The target was a STAS domain-containing protein from Tumebacillus, possibly a single domain of it. Its site consisted of helical segments and adjoining loops, and the binder was an antibody Fv. All structures and binding outcomes described here were computed, and none was measured in an assay.

Target sequence: MLQYRLDVDTNRIYGERAEEILSSQHTHSLERLLPLTKPGFTVLIDLSKLNPEHLTLLTDNHPILLDYGVKRCAYLSSDYGTLGVLMKELRKRVAPPVERGYFTRRHDALRFLIEEKVEYAQ

Starting design: VH: EVKLEESGGGLVQPGGSMKLSCVASRFPLRSRAMNWVRQSPEKGLEWVAQIGSSSLGGATHYAESVKGRFTISRDDSKSSVYLQMNNLRAEDTGIYYCTGRPFKNWGQGTLVTVSA VL: DIVMTQAAPSVPVTPGESVSISCRSSKSLQHSNGVNFLYWFLQRPGQSPQLLIYRAAYRASGVPDRFSGSGSGTAFTLRISRVEAEDVGVYYCMQDYETPYTFGAGTKLELK

The predicted pose of the binder on its target:
């Protein structure tokens, strides 16, 4: 089961597979969290514990993220194979004006979600 | 493209029954609460019923004016939402739409006329 | 139930004018994180409602930038700059802060 939380201060949704109910009261479904976001929110999905069935769910949920004005999505896994499969599946879904990044390290994913764009040489 | 299509409306006598359907195309229902909203000249737009996403247990909510008479249901494998309407009254007449948060997508509506 | 009030049932306008449509709620629609659960729709004759503004201030995709929303809490405004003929119809506000979701009675925009 995918579980989500919203960090209101950064306007960011985090998603991961939960093997058990966490003690945090902030773990919710996308349906409950998306109404609380502001347009331009970002999403970080940790894929480390996902199986192929969950990748389909991620791609199926993409349209609802667009309806709420998602800006960037970062996908995190230490497994390059998992990232490659997801990238291939998301390309099939038509690319709206949403930037996607695929990362093996969490700090790289977070940096991607924070940066607007680099307009300076060097 | 995303499409919602309502059907099942028509003419019915007071006390009768009718079932409305809403079929979604390229609009995944599993993660969404879905709503029926009706419109009449006298009451304008009126929310009727909601069914929560299957992942949240599919909880149902109803407007007081239809509670006990209407039943909302869903079948995600058929990309469909239904509204069973029993013991219909004249004030139930209107155009019935299906929609979901954040309310970007609406069907074209199906007309229900309750008349003796 | 939250009562949504649109005080003006109709507003006549000349093409090219700017207009504002007001909506008030009987209860604050603002969440503790600052988000307002308020929506604006346009319904053109013979058509379904069309989302213009969500969360009080944000234009839905494809909606012209001459439409803007403002307000918070219990008082909200839809502004239409440089009204065009295609803007004719009925404008509704709606809240989804809590069920039952409720709509205003509508404000009809008519060309003079």
């Amino acid at each position: 089961m995918l579980q989500y939380r919203l960090d209101v201060d950064t306007n960011r949704i985090y998603g991961e597979r939960a093997e058990e109910i966490l003690s945090s009261q902030h773990t919710h479904s996308l349906e409950r969290l998306l109404p609380l976001t502001k347009p331009g929110f970002t999403v970080l999905i940790d894929l480390s514990k996902l199986n192929p069935e969950h990748l389909t769910l991620l791609t199926d949920n993409h349209p609802i993220l667009l309806d709420y004005g998602v800006k960037r999505c970062a996908y995190l896994s230490s497994d390059y194979g998992t990232l490659g499969v997801l990238m291939k599946e998301l390309r099939k879904r038509v690319a709206p004006p949403v930037e996607r990044g695929y990362f093996t390290r969490r700090h790289d994913a977070l940096r991607f979600l924070i940066e607007e764009k680099v307009e300076y040489a060097q | 493209e995303v499409k919602l299509e309502e059907s099942g409306g028509g003419l019915v006598q007071p006390g009768g029954s009718m079932k409305l359907s809403c079929v979604a195309s390229r609009f995944p229902l599993r993660s969404r609460a879905m709503n029926w909203v009706r419109q009449s000249p006298e009451k304008g737009l009126e929310w009727v019923a909601q069914i929560g996403s299957s992942s949240l247990g599919g909880a149902t909510h109803y407007a007081e004016s239809v509670k006990g008479r209407f039943t909302i249901s869903r079948d995600d494998s058929k990309s469909s939402v239904y509204l069973q309407m029993n013991n219909l009254r004249a004030e139930d007449t209107g155009i019935y739409y299906c929609t979901g948060r954040p309310f970007k997508n609406w069907g074209q509506g199906t007309l229900v006329t309750v008349s003796a | 139930d939250i009562v949504m009030t649109q005080a003006a049932p109709s507003v006549p306008v000349t093409p090219g004018e700017s207009v504002s449509i007001s909506c008030r709620s009987s209860k604050s629609l603002q969440h503790s994180n600052g988000v307002n659960f308020l929506y604006w729709f346009l319904q053109r004759p013979g058509q379904s409602p069309q989302l213009l503004i969500y969360r009080a201030a944000y234009r839905a995709s494809g909606v012209p930038d001459r439409f803007s929303g403002s307000g918070s809490g219990t008082a909200f405004t839809l502004r239409i700059s440089r009204v065009e003929a295609e803007d004719v119809g009925v404008y509704y506000c709606m809240q989804d802060y809590e069920t039952p979701y409720t709509f205003g009675a509508g404000t009809k925009l008519e060309l003079k």

Numbering ran sequentially along each chain, and binder residues are marked heavy or light. Initially the heavy chain met target S29, E31 and R32 and the helical stretch from D60 to Y68, while the light chain covered target P35 to P39. Each mutant was compared with the working design, the best up to that point.

Heavy S31Y/R32H with light V35Y ranked far worse than the start and could not be placed reliably on the target. Heavy S31 had hydrogen-bonded to target N61, heavy R32 had formed a salt bridge with target D67, and light V35 had touched target K38. The three rings could not be judged separately.

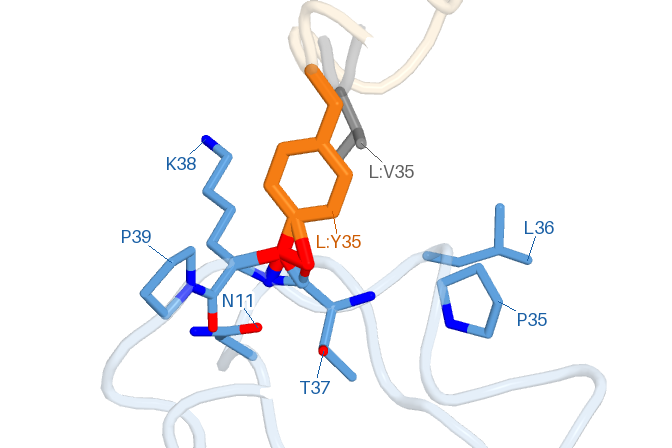
Light V35Y near target P35 to P39, with the old side chain gray, the new one orange and target residues blue. Throughout, dashed lines are the polar contacts of just the one model drawn; the text goes by what most predictions agree on, which may be fewer bonds.

Heavy S31Q with light Y58M was predicted to bind worse. The glutamine kept the hydrogen bond to target N61, and the methionine still touched target P39. However, light Y54 lost target P39 and light R55 lost target P35, suggesting a loosened light-chain contact.

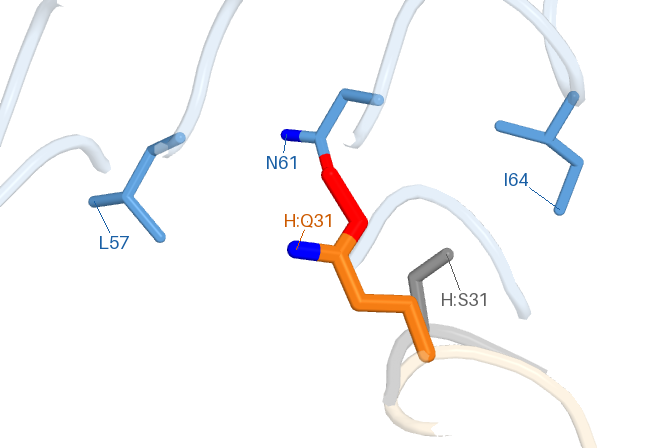
Heavy S31Q with target L57, N61 and I64.

Heavy L56T, in CDR-H2, ranked better and became the working design. The leucine had lain against target S29, E31 and R32, whereas the threonine touched only E31. A small polar residue may have suited this charged patch better. Elsewhere, heavy K104 gained a salt bridge to target D67, and light F37 lost target L36.

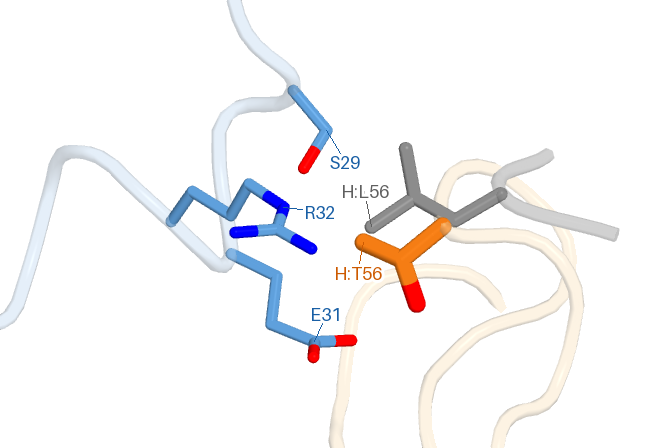
Heavy L56T with target S29, E31 and R32.

Heavy R32F with light F37Y was predicted to bind better, and both were carried forward. In CDR-H1, the phenylalanine gave up the salt bridge to target D67 but covered nonpolar target P63 as well as I64. In CDR-L1, the tyrosine stayed against target P35 and added a hydrogen bond to its backbone. Heavy N105 now hydrogen-bonded to target D67, while the heavy K104 salt bridge disappeared. Either mutation could have supplied the gain.

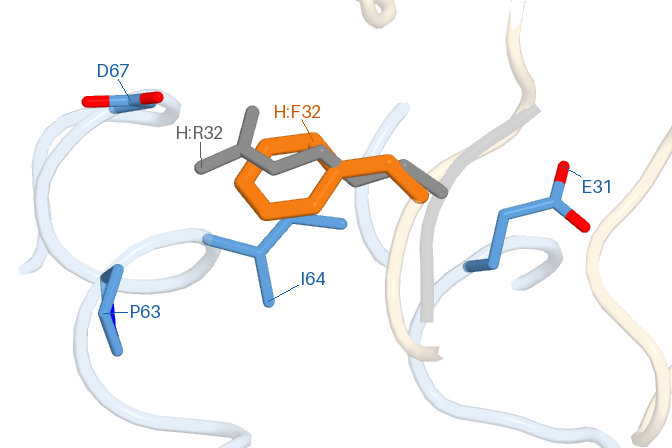
Heavy R32F with target E31, P63, I64 and D67.

Heavy G52N/S53L with light Y58L ranked far worse, and its binding mode was uncertain. Heavy G52 had only grazed target E31, heavy S53 had hydrogen-bonded to it, and light Y58 had rested on target P39. Replacing a hydroxyl with leucine beside a carboxylate was one plausible cost.

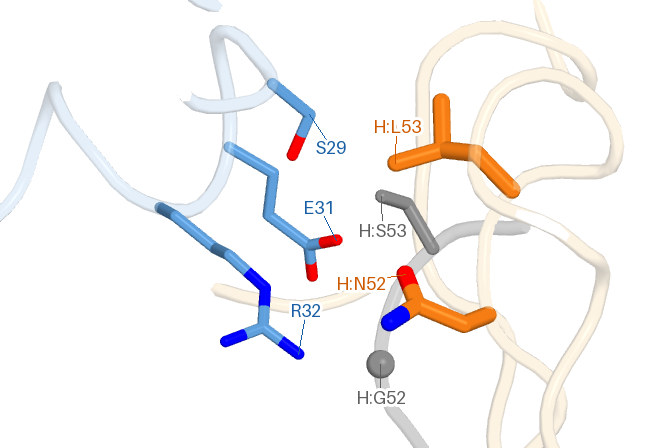
Heavy G52N/S53L with target S29, E31 and R32.

Heavy P102I alone was predicted to bind far worse, with no dependable complex. This CDR-H3 proline had sat against target D67 and Y68. Its compact ring may have provided a fit or loop shape that isoleucine could not.

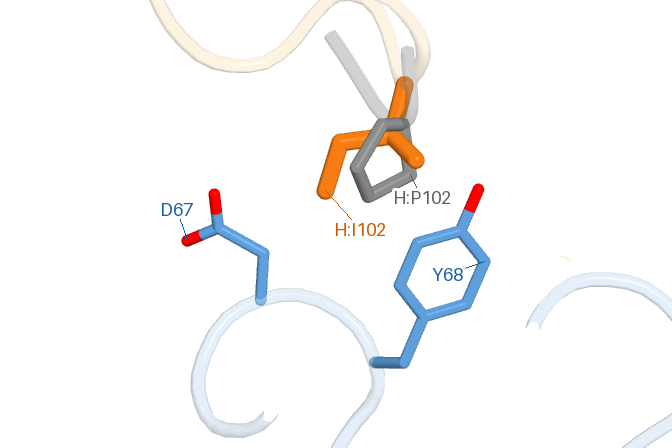
Heavy P102I with target D67 and Y68.

Heavy S31R/T56Q/R101F ranked far worse and gave no trustworthy placement. Heavy S31 had hydrogen-bonded to target N61 and the D60 backbone, heavy T56 had by then formed hydrogen bonds with target E31 and R32, and heavy R101 had touched target P35. No single cause could be assigned.

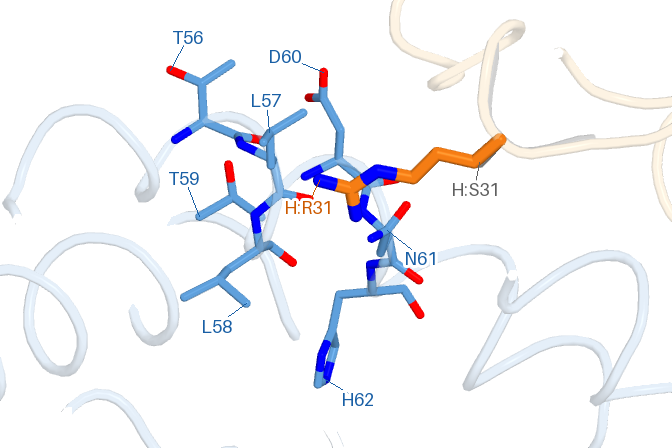
Heavy S31R, laid onto the earlier design's pose, with target T56 to H62.

For heavy S53Y with light Y54S, predicted binding was far worse. The new tyrosine reached target L30 and hydrogen-bonded to the E31 backbone, but the serine's bond to the E31 side chain was gone. At the light-chain framework position, serine lost the old ring's contacts with target P39 and Y68. Both losses may have mattered.

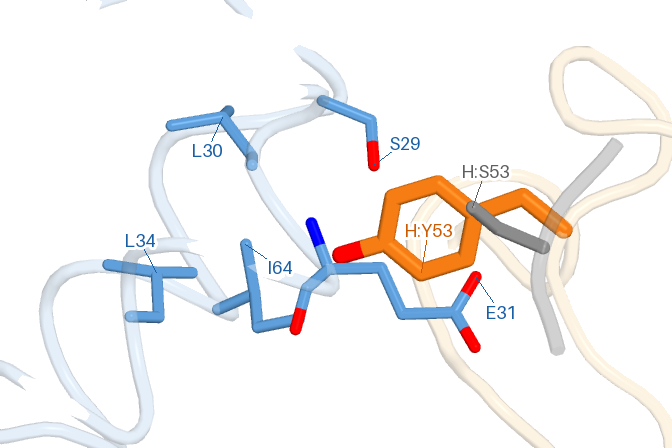
Heavy S53Y with target S29, L30, E31, L34 and I64.

Heavy S31V/G52E/S53T ranked better and became the working design. The valine traded hydrogen bonds for packing against target D60 and I64. The glutamate formed a salt bridge with target R32, which the glycine could not offer. The threonine stayed against target E31 but hydrogen-bonded to target S29 instead. Each change was chemically reasonable, though none was tested alone.

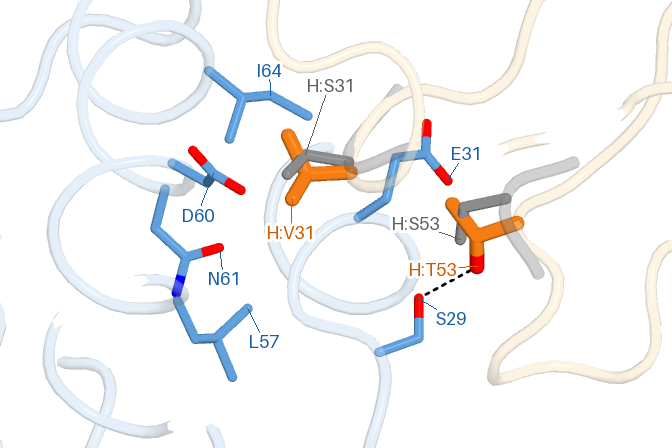
Heavy S31V/S53T with target S29, E31, L57, D60, N61 and I64.

Heavy P102F was predicted to bind far worse and yielded no reliable orientation. Like isoleucine, phenylalanine did not stand in for the proline against target D67 and Y68, suggesting that shape mattered here more than hydrophobic bulk.

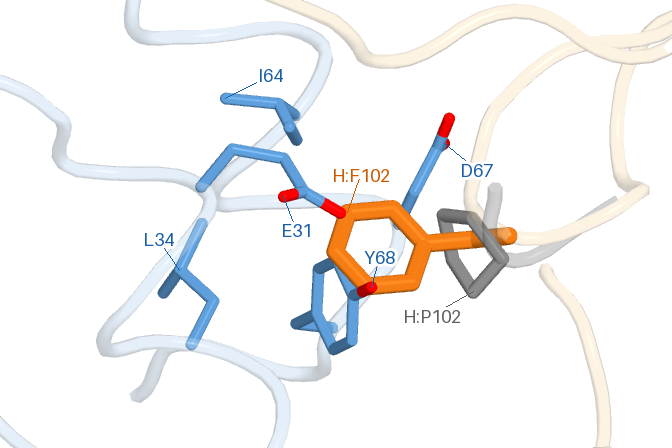
Heavy P102F, laid onto the earlier design's pose, with target E31, L34, I64, D67 and Y68.

Heavy T53V with light Y54R ranked far worse. The valine still touched target E31 but, lacking a hydroxyl, lost the bond to target S29. The arginine kept target Y68 and hydrogen-bonded to the target D67 backbone, but left target P39. That new bond apparently did not offset the losses.

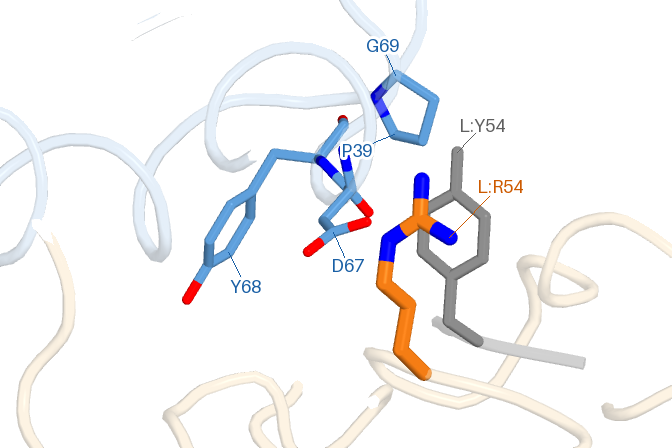
Light Y54R with target P39, D67, Y68 and G69.

Heavy K104Y with light N33M/R55V was predicted to bind far worse, in a different orientation. Light N33 had hydrogen-bonded with target L36 and K38, and heavy K104 had touched target D67; neither replacement held a steady contact. Light R55, in CDR-L2, had bonded to the backbone of target P35 and T37 and lain against P35, P39 and Y68, whereas valine touched only target L36. Losing these backbone bonds may have allowed the shift.

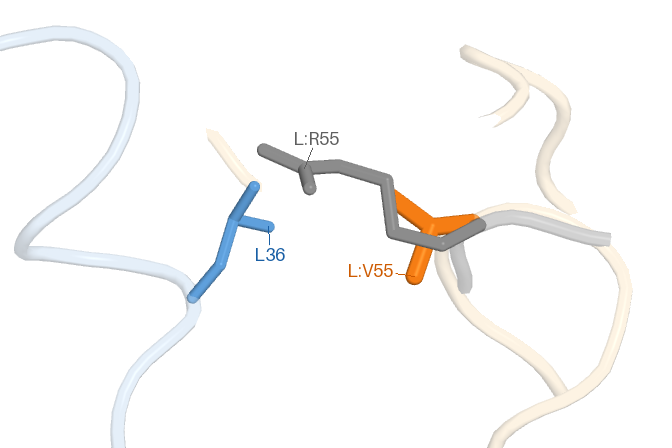
Light R55V with target L36, the old binder laid onto the new pose.

Heavy F32L/P102I with light Y54H ranked far worse, and its position on the target was unresolved. It altered the side chains covering target P63, I64, D67, Y68 and P39. Heavy P102I had already ranked far worse alone, so little could be inferred about the other mutations.

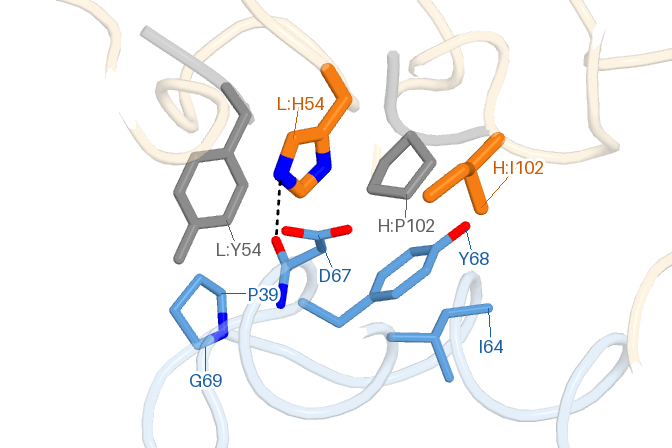
Heavy P102I and light Y54H with target P39, I64, D67, Y68 and G69.

Predicted binding was far worse for heavy P28I/F32L with light R55T, which produced no credible complex. Heavy P28 and F32 had together covered target D60, P63 and I64. Threonine was probably too short to make the backbone bonds of light R55, although its effect was not isolated.

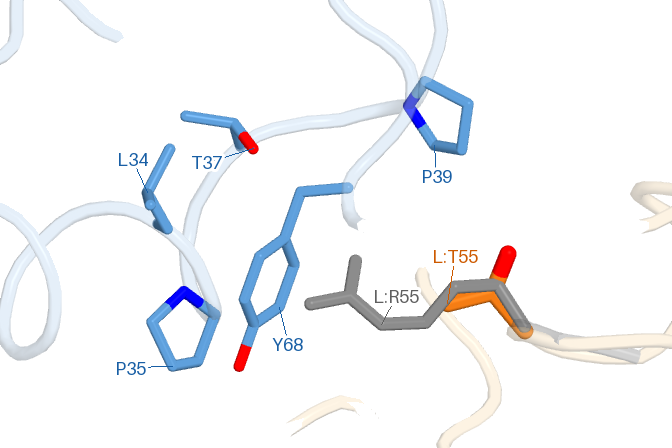
Light R55T, laid onto the earlier design's pose, with target L34, P35, T37, P39 and Y68.

Heavy V31Y with light Y37F ranked far worse. The new tyrosine kept the valine's contacts and added target N61 and a bond to the target L57 backbone. The phenylalanine lost the hydrogen bond to the target P35 backbone, and light R55 lost target P39. The missing hydroxyl or the extra heavy-chain bulk could have been responsible.

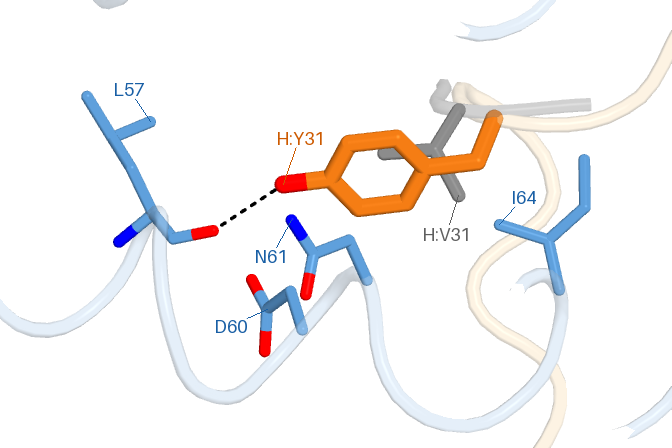
Heavy V31Y with target L57, D60, N61 and I64.

The best design carried heavy S31V/R32F/G52E/S53T/L56T and light F37Y. It was predicted to bind far better than the start, with a confidently modelled interface.

Final design: VH: EVKLEESGGGLVQPGGSMKLSCVASRFPLRVFAMNWVRQSPEKGLEWVAQIETSSTGGATHYAESVKGRFTISRDDSKSSVYLQMNNLRAEDTGIYYCTGRPFKNWGQGTLVTVSA VL: DIVMTQAAPSVPVTPGESVSISCRSSKSLQHSNGVNYLYWFLQRPGQSPQLLIYRAAYRASGVPDRFSGSGSGTAFTLRISRVEAEDVGVYYCMQDYETPYTFGAGTKLELK

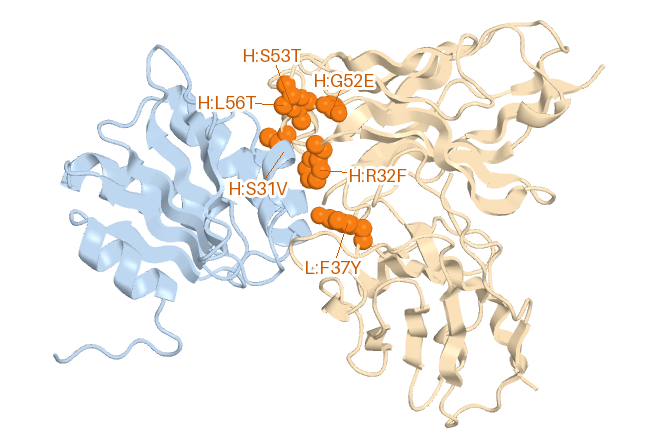
The final complex, with the target pale blue, the binder pale orange and side chains that differ from the start as orange spheres.

The predictions favored nonpolar cover for target P63 and I64, from a compact valine at heavy 31 and phenylalanine at heavy 32, with proline at heavy 102 against target D67 and Y68. Around target S29, E31 and R32, they favored small hydroxyl side chains at heavy 53 and 56 and an acid at heavy 52. The backbone of target P35 to T37 was best served by hydrogen-bond donors at light N33, Y37 and R55, with tyrosines at light 54 and 58 against target P39.

Only heavy 56 and 102 were varied alone, so the other preferences were less certain. The predictions argued most directly against replacing heavy P102 with a larger hydrophobic residue. They also disfavored mutants with long or bulky residues at heavy 31, hydrophobic or aromatic residues at heavy 53, a replaced light Y54, or fewer light-chain donors for the target backbone.